# Fitting a nanobody to the strands and helix of a DUF1488 protein

This site on a DUF1488 domain-containing protein poses a mixed chemical problem. Nonpolar side chains lie among charged and polar groups, across strands and a neighboring helix, so a binder has to cover the greasy parts while giving any buried polar atom a partner.

All structures and binding outcomes here came from computation, and none was measured. Each trial modified the working design, the best variant up to that point. Numbering is sequential along each chain and follows no antibody scheme.

Target sequence: MSLKFVTAFLRSSGENAMIILEEAGCNQIAVVDKQALLDVASPPRADETRLQENIELFCDIVRAKHCVKDIASDGRIHISAGDVSKWKSDPGHRH

Starting nanobody: QLQLVESGGGLVQAGGSLRLSCTASGSTGNMGWFRQGPGKEREFVAVIKWDGSRMYYVDSVKGRFTISRDNAKNTLYLQMNSLKSEDTAVYYCAASRDTPELVLRYWGKGTRVTVSS

Predicted structure:
């Protein structure tokens, strides 16, 4: 059973994004930092279009972190540029 | 350009009720309510699917708030019951286009809700 995407949005102009996911009626919030948005594709951008085009990649990272309980003390899963880099360099994630 | 206009905010006593409305200038996809308290980041309150079939709420409002929509009127609602001082915020309506956009990218200017003790 896995987290299902609900919606996403940029927090404030030029800041982090939030992704809302759910499982069995419980919400899980993820935060994608600005550098992760800039690094996930070329050219560097941190707008709504970048977020929308890469939603599946971000959700896959959230699910992986959720599975190993890599959840911050605020109850949110944080996605850094490092997380994106590790994800993309893993041969199992190259699709 | 899609425009969203919220209304229904005001001053209310704790334990009271308020109904917010948001009228869109055209067809929308998913819609939601968000709020920003003084000195805080904007937070998710509730989201409703484009067809009204699924609703999602932040845990702190479950059982107290009800999101709904009337697509014939391009209008989103938030019924807020059992209000608490913690619910004091500017409430924002958000939407995606009805072309399948997943990201909520259109925002209203907000309506202020103040809950007094």
């Amino acid at each position: 059973m896995s987290l299902k995407f609900v919606t996403a949005f940029l927090r404030s102009s030029g800041e982090n994004a939030m992704i809302i996911l759910e499982e069995a009626g419980c919400n899980q919030i993820a935060v994608v930092d600005k550098q992760a948005l800039l690094d996930v594709a070329s050219p560097p951008r941190a707008d709504e279009t970048r977020l929308q085009e890469n939603i599946e990649l971000f959700c896959d990272i959230v699910r992986a972190k959720h599975c190993v309980k890599d959840i911050a003390s605020d109850g949110r899963i944080h996605i850094s540029a490092g997380d994106v880099s590790k994800w993309k360099s893993d041969p199992g994630h190259r699709h | 350009q899609l425009q969203l206009v919220e209304s229904g905010g005001g001053l209310v006593q704790a334990g009271g009720s308020l109904r917010l409305s948001c009228t869109a200038s055209g067809s929308t996809g998913n819609m939601g309510w968000f709020r920003q308290g003084p000195g805080k980041e904007r937070e998710f309150v509730a989201v409703i699917k484009w067809d009204g079939s699924r609703m999602y709420y932040v845990d702190s409002v479950k059982g107290r708030f009800t999101i709904s929509r009337d697509n014939a009127k391009n209008t989103l609602y938030l019924q807020m019951n059992s209000l608490k001082s913690e619910d004091t915020a500017v409430y924002y309506c958000a939407a995606s286009r009805d072309t399948p956009e997943l990201v909520l990218r259109y925002w209203g200017k907000g309506t202020r809700v103040t809950v007094s003790s």

## Trial 1: Position 104

Bearing proline in place of Leu104, the binder was predicted to bind far more strongly. Leucine had rested against target Thr7 and made a backbone hydrogen bond with Ala8, whereas proline only grazed them. Elsewhere, binder Phe34, Gln36 and Arg42 gained contacts with target Thr7, Ser12 and Phe9, although a salt bridge to target Glu22 disappeared. Proline's restricted backbone may have shaped the loop so that the framework seated better. The change was kept.

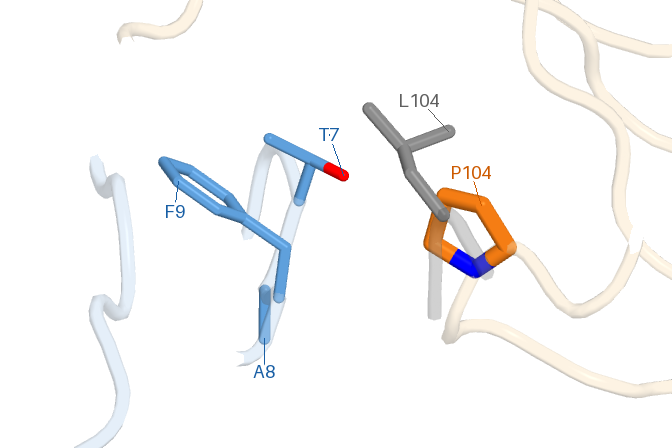
Proline (orange) in place of binder Leu104 (gray), with target Thr7, Ala8 and Phe9 (blue). Throughout, dashed lines are the polar contacts of just the one model drawn; the text goes by what most predictions agree on, which may be fewer bonds.

## Trial 2: Position 105

Phenylalanine in place of Arg105 was unfavorable for predicted binding. Arginine had hydrogen-bonded to Thr49 on the target helix. The ring, which has no polar group to replace that bond, only brushed Glu48 and Thr49.

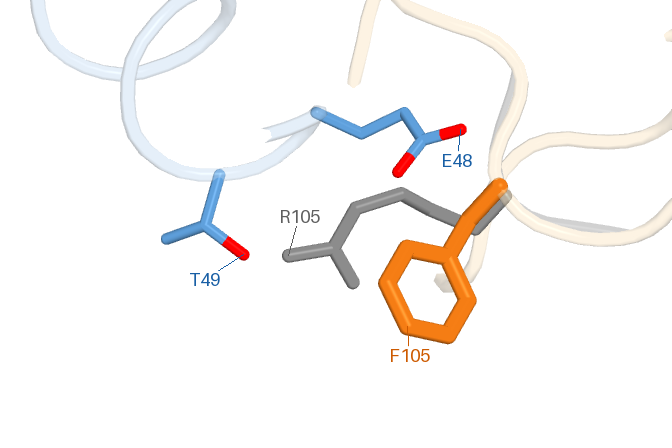
Phenylalanine in place of Arg105, with target Glu48 and Thr49.

## Trial 3: Position 103

Phenylalanine in place of Val103 produced weaker modelled binding. Valine had nestled against target Glu48, Leu51 and Gln52, its backbone bonded to Gln52. Phenylalanine lost that bond and lay against Phe5, Gln52 and Ile55, suggesting it was too large for valine's niche.

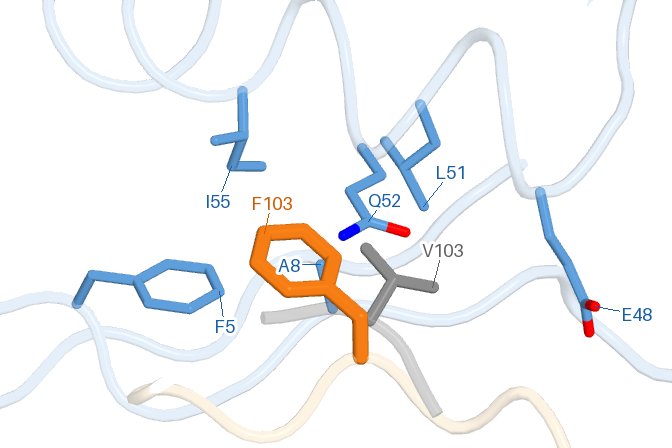
Phenylalanine in place of Val103, with target Phe5, Glu48, Leu51, Gln52 and Ile55.

## Trial 4: Positions 104 and 105

The binder received serine in place of Pro104 and leucine in place of Arg105, and its computed affinity fell sharply. Proline's light contacts and arginine's bond to target Thr49 gave way to a complex that could not be modelled reliably. Neither change can be blamed individually.

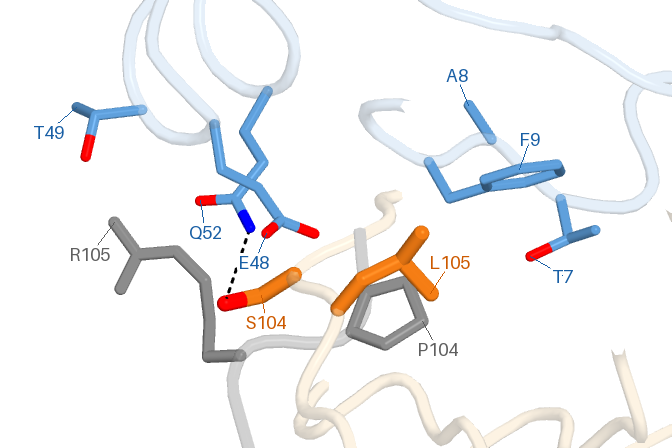
Serine in place of Pro104 and leucine in place of Arg105, with target Thr7, Ala8, Glu48 and Thr49.

## Trial 5: Position 102

Once threonine stood in place of Leu102, the binder was expected to grip more tightly than the working design. Threonine kept leucine's contact with target Phe5 and its backbone bond to Gln52, and its hydroxyl added a hydrogen bond to Gln52. That probably suited a spot bordered by both a ring and an amide. The change was carried forward.

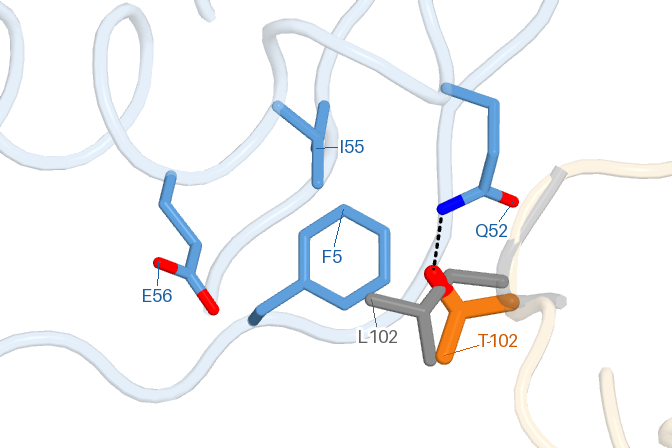
Threonine in place of Leu102, with target Phe5, Gln52, Ile55 and Glu56.

## Trial 6: Positions 29 and 105

When tyrosine went in place of Gly29 and phenylalanine in place of Arg105, predicted affinity dropped steeply. Glycine had made no lasting contact, arginine had bonded to target Thr49, and the variant had no dependable binding geometry. The phenylalanine had already hurt in trial 2, but tyrosine's share was unknown.

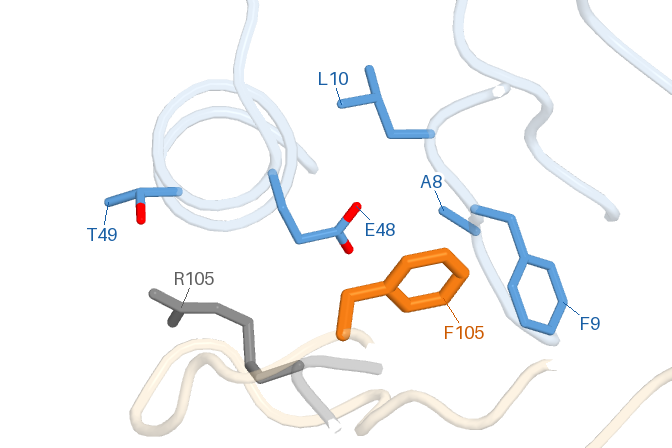
Phenylalanine in place of Arg105, with target Phe9, Glu48 and Thr49.

## Trial 7: Position 102

With asparagine in place of Thr102, the binder was modelled as binding less strongly. Contact with target Phe5 survived, but the backbone and side-chain hydrogen bonds to Gln52 did not. Polarity apparently helped only with suitable geometry.

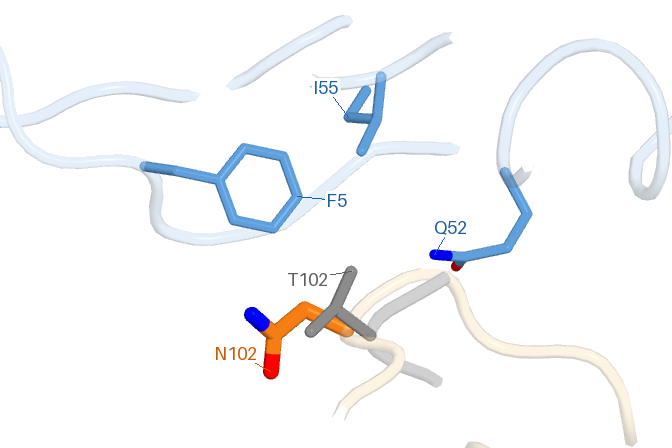
Asparagine in place of Thr102, with target Phe5, Gln52 and Ile55.

## Trial 8: Position 104

Tyrosine in place of Pro104 was strongly unfavorable for computed binding. Tyrosine pressed on target Thr7, which proline had only skimmed, and binder Glu41 gained salt bridges to target Arg11 and Arg76. However, binder Phe34 left Thr7, and binder Gln36 and Glu41 lost hydrogen bonds to target Ser12, suggesting that the framework had shifted.

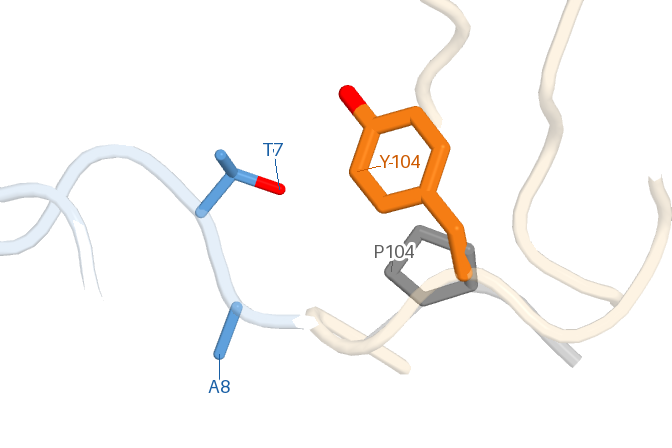
Tyrosine in place of Pro104, with target Thr7 and Ala8.

## Trial 9: Position 105

Tyrosine in place of Arg105 gave weaker predicted binding. It leaned on target Glu48, but its hydroxyl did not reproduce arginine's bond to Thr49. Farther away, binder Glu41 lost its bonds to the target backbone at Ser12 and Ser13, which may have added to the cost.

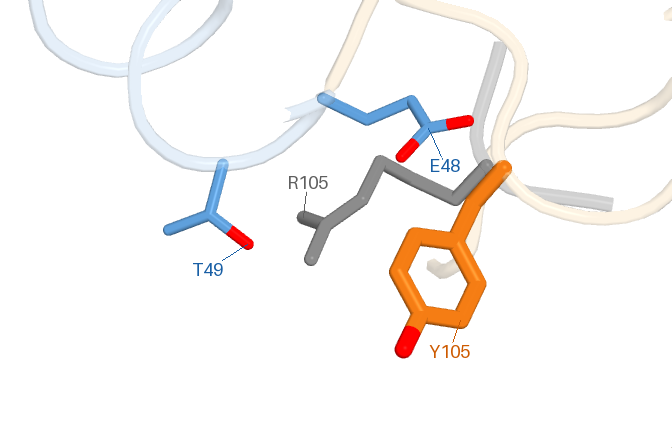
Tyrosine in place of Arg105, with target Glu48 and Thr49.

## Trial 10: Position 101

The binder was given valine in place of Glu101, and its modelled affinity fell. Both side chains lay against target Gln52 and nothing else changed, so the contacts did not explain the loss.

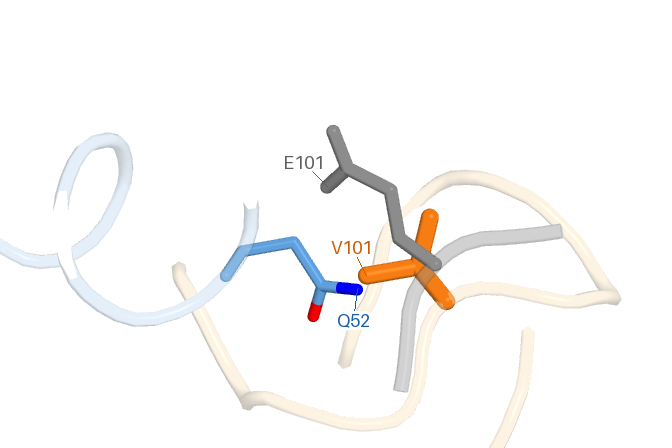
Valine in place of Glu101, with target Gln52.

## Trial 11: Position 105

Once tryptophan was in place of Arg105, the predicted grip was far looser than the working design's. Arginine had touched and hydrogen-bonded to target Thr49, whereas this variant could not be placed with any certainty. The rigid indole may have been too bulky for a spot that suited a flexible side chain.

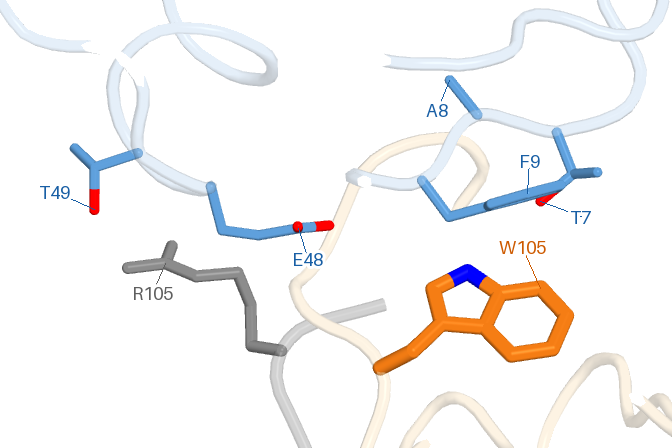
Tryptophan in place of Arg105, with target Phe9, Glu48 and Thr49.

## Trial 12: Position 101

Putting asparagine in place of Glu101 lowered computed affinity. The shorter side chain scarcely reached target Gln52, where glutamate had rested, and binder Asp59 lost its hold on target Asn27. Together with the valine result, this hinted that glutamate's length or charge mattered.

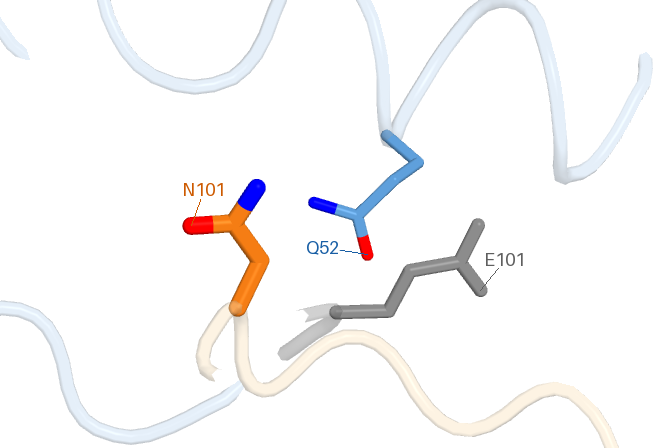
Asparagine in place of Glu101, with target Gln52.

## Trial 13: Position 104

Bearing leucine in place of Pro104, the binder was predicted to bind far less strongly. Leucine replaced proline's glancing contacts with firmer ones on target Thr7 and Phe9 and restored the backbone bond to Ala8. Yet the same framework contacts with Thr7 and Ser12 vanished as in trial 8. The seating of the whole nanobody seemed to outweigh these local gains.

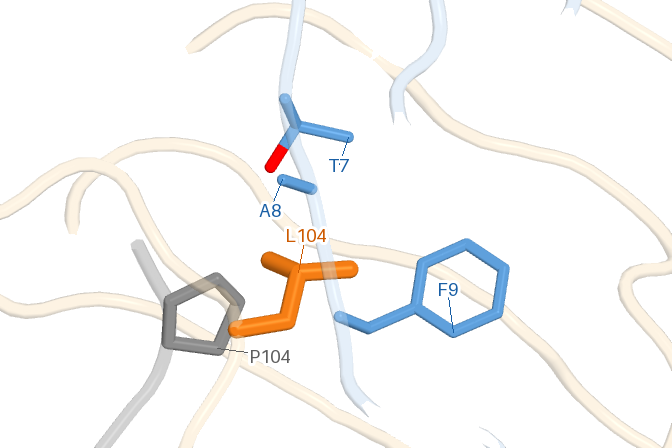
Leucine in place of Pro104, with target Thr7, Ala8 and Phe9.

## Trial 14: Position 56

Leucine in place of Tyr56 was very unfavorable for modelled binding. Tyrosine had spanned Val6 and Glu22 on the target's strands, but leucine reached only Val6. Binder Phe34 and Phe44 also lost contact with target Thr7 and Val6, so a broad ring may have steadied this patch.

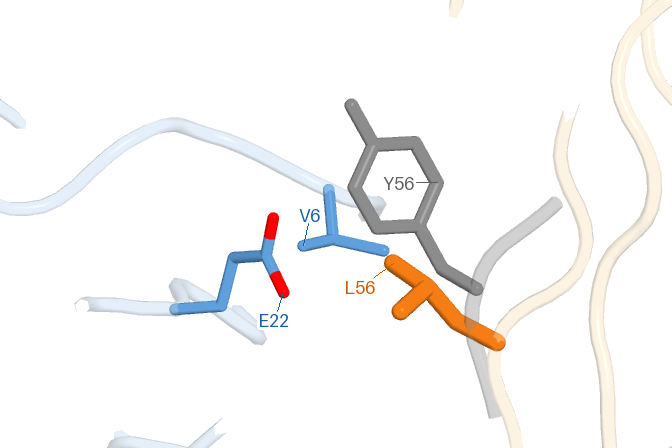
Leucine in place of Tyr56, with target Val6 and Glu22.

## Trial 15: Position 103

Serine in place of Val103 produced much weaker predicted binding. Valine had sat among target Ala8, Leu51 and Gln52, between strand and helix. With serine, no trustworthy arrangement emerged, plausibly because a small polar group could not fill that largely nonpolar space.

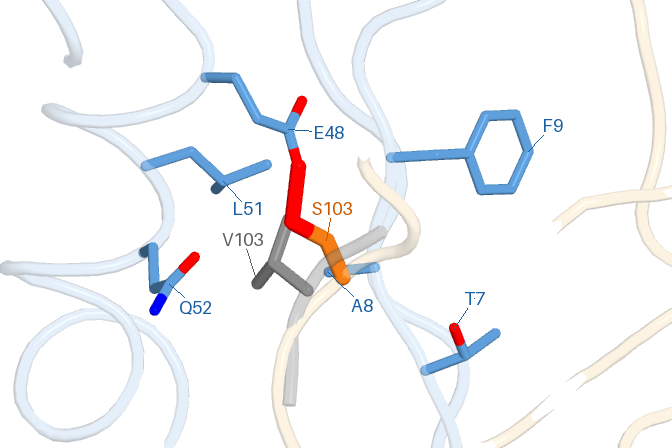
Serine in place of Val103, with target Ala8, Leu51 and Gln52.

## Trial 16: Position 56

The binder received tryptophan in place of Tyr56, and its computed affinity held about steady. The indole kept tyrosine's contact with target Val6 and hydrogen-bonded to Glu22, consistent with a preference for a large aromatic here. The working design retained tyrosine.

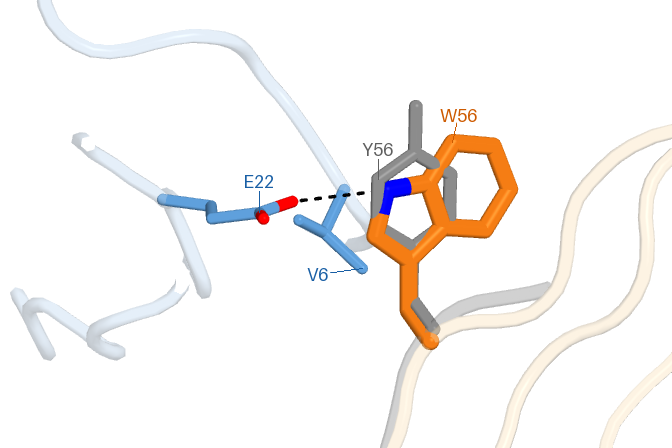
Tryptophan in place of Tyr56, with target Val6 and Glu22.

## Trial 17: Positions 52 and 102

With aspartate in place of Gly52 and glutamate in place of Thr102, the binder was expected to grip more tightly than the working design. Binder position 52 made no lasting contact before or after. Glutamate gave up threonine's side-chain bond to target Gln52, kept the backbone bond and the Phe5 contact, and reached Ile55.

Elsewhere, binder Lys49 gained a hydrogen bond to the backbone of target Val6, and binder Tyr56 moved from target Glu22 to Lys4. Binder Phe34 left target Thr7, so that contact was apparently dispensable. Both changes were kept, though neither could be credited alone.

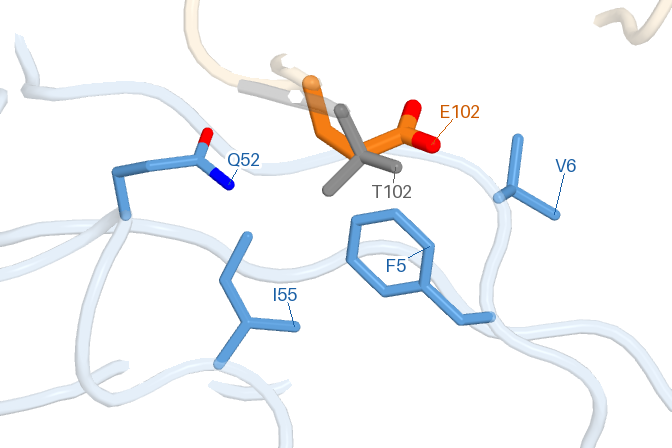
Glutamate in place of Thr102, with target Phe5, Val6, Gln52 and Ile55.

## Trial 18: Position 54

When threonine went in place of Arg54, predicted affinity stayed about the same. Arginine had sat near the like-charged target Lys4, while threonine made no steady contact. Neither removing that charge nor returning binder Tyr56 to target Glu22 brought a net benefit, so arginine stayed.

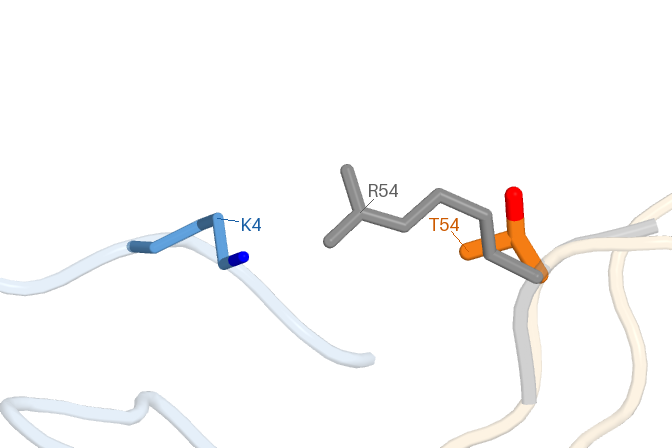
Threonine in place of Arg54, with target Lys4.

## What this target wants from a binder

The best design came from trial 17. It differed from the start by Asp52, Glu102 and Pro104, and was predicted to bind far better, with a confidently modelled interface.

Final sequence: QLQLVESGGGLVQAGGSLRLSCTASGSTGNMGWFRQGPGKEREFVAVIKWDDSRMYYVDSVKGRFTISRDNAKNTLYLQMNSLKSEDTAVYYCAASRDTPEEVPRYWGKGTRVTVSS

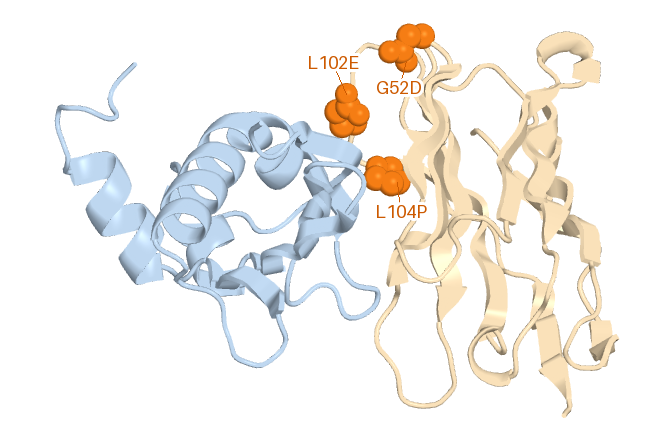
The final complex, with the target pale blue, the binder pale orange and side chains that differ from the start as orange spheres.

The predictions favored a binder loop, positions 101 to 105, that bridged the target's strand and helix. Glutamate at 101 lay against target Gln52. Position 102 did best when it touched target Phe5 and kept its backbone bond to Gln52, as threonine did, or glutamate paired with binder Asp52. Position 103 preferred compact, nonpolar valine, 104 proline, and 105 arginine bonded to target Thr49.

Outside the loop, they favored a large aromatic at binder position 56, over target Val6. The framework, though untested, supplied much of the remaining interface: Phe34 and Phe44 against target Phe9, Asp59 bonded to target Asn27, and Glu41 and Lys62 in salt bridges with target Arg11 and Glu22.

The predictions argued against aromatics at 103, 104 or 105, serine at 103, leucine at 56 or 104, asparagine at 101 or 102, and valine at 101. They also cautioned against judging a residue by its own contacts, since proline touched the target only lightly when it brought the largest predicted gain.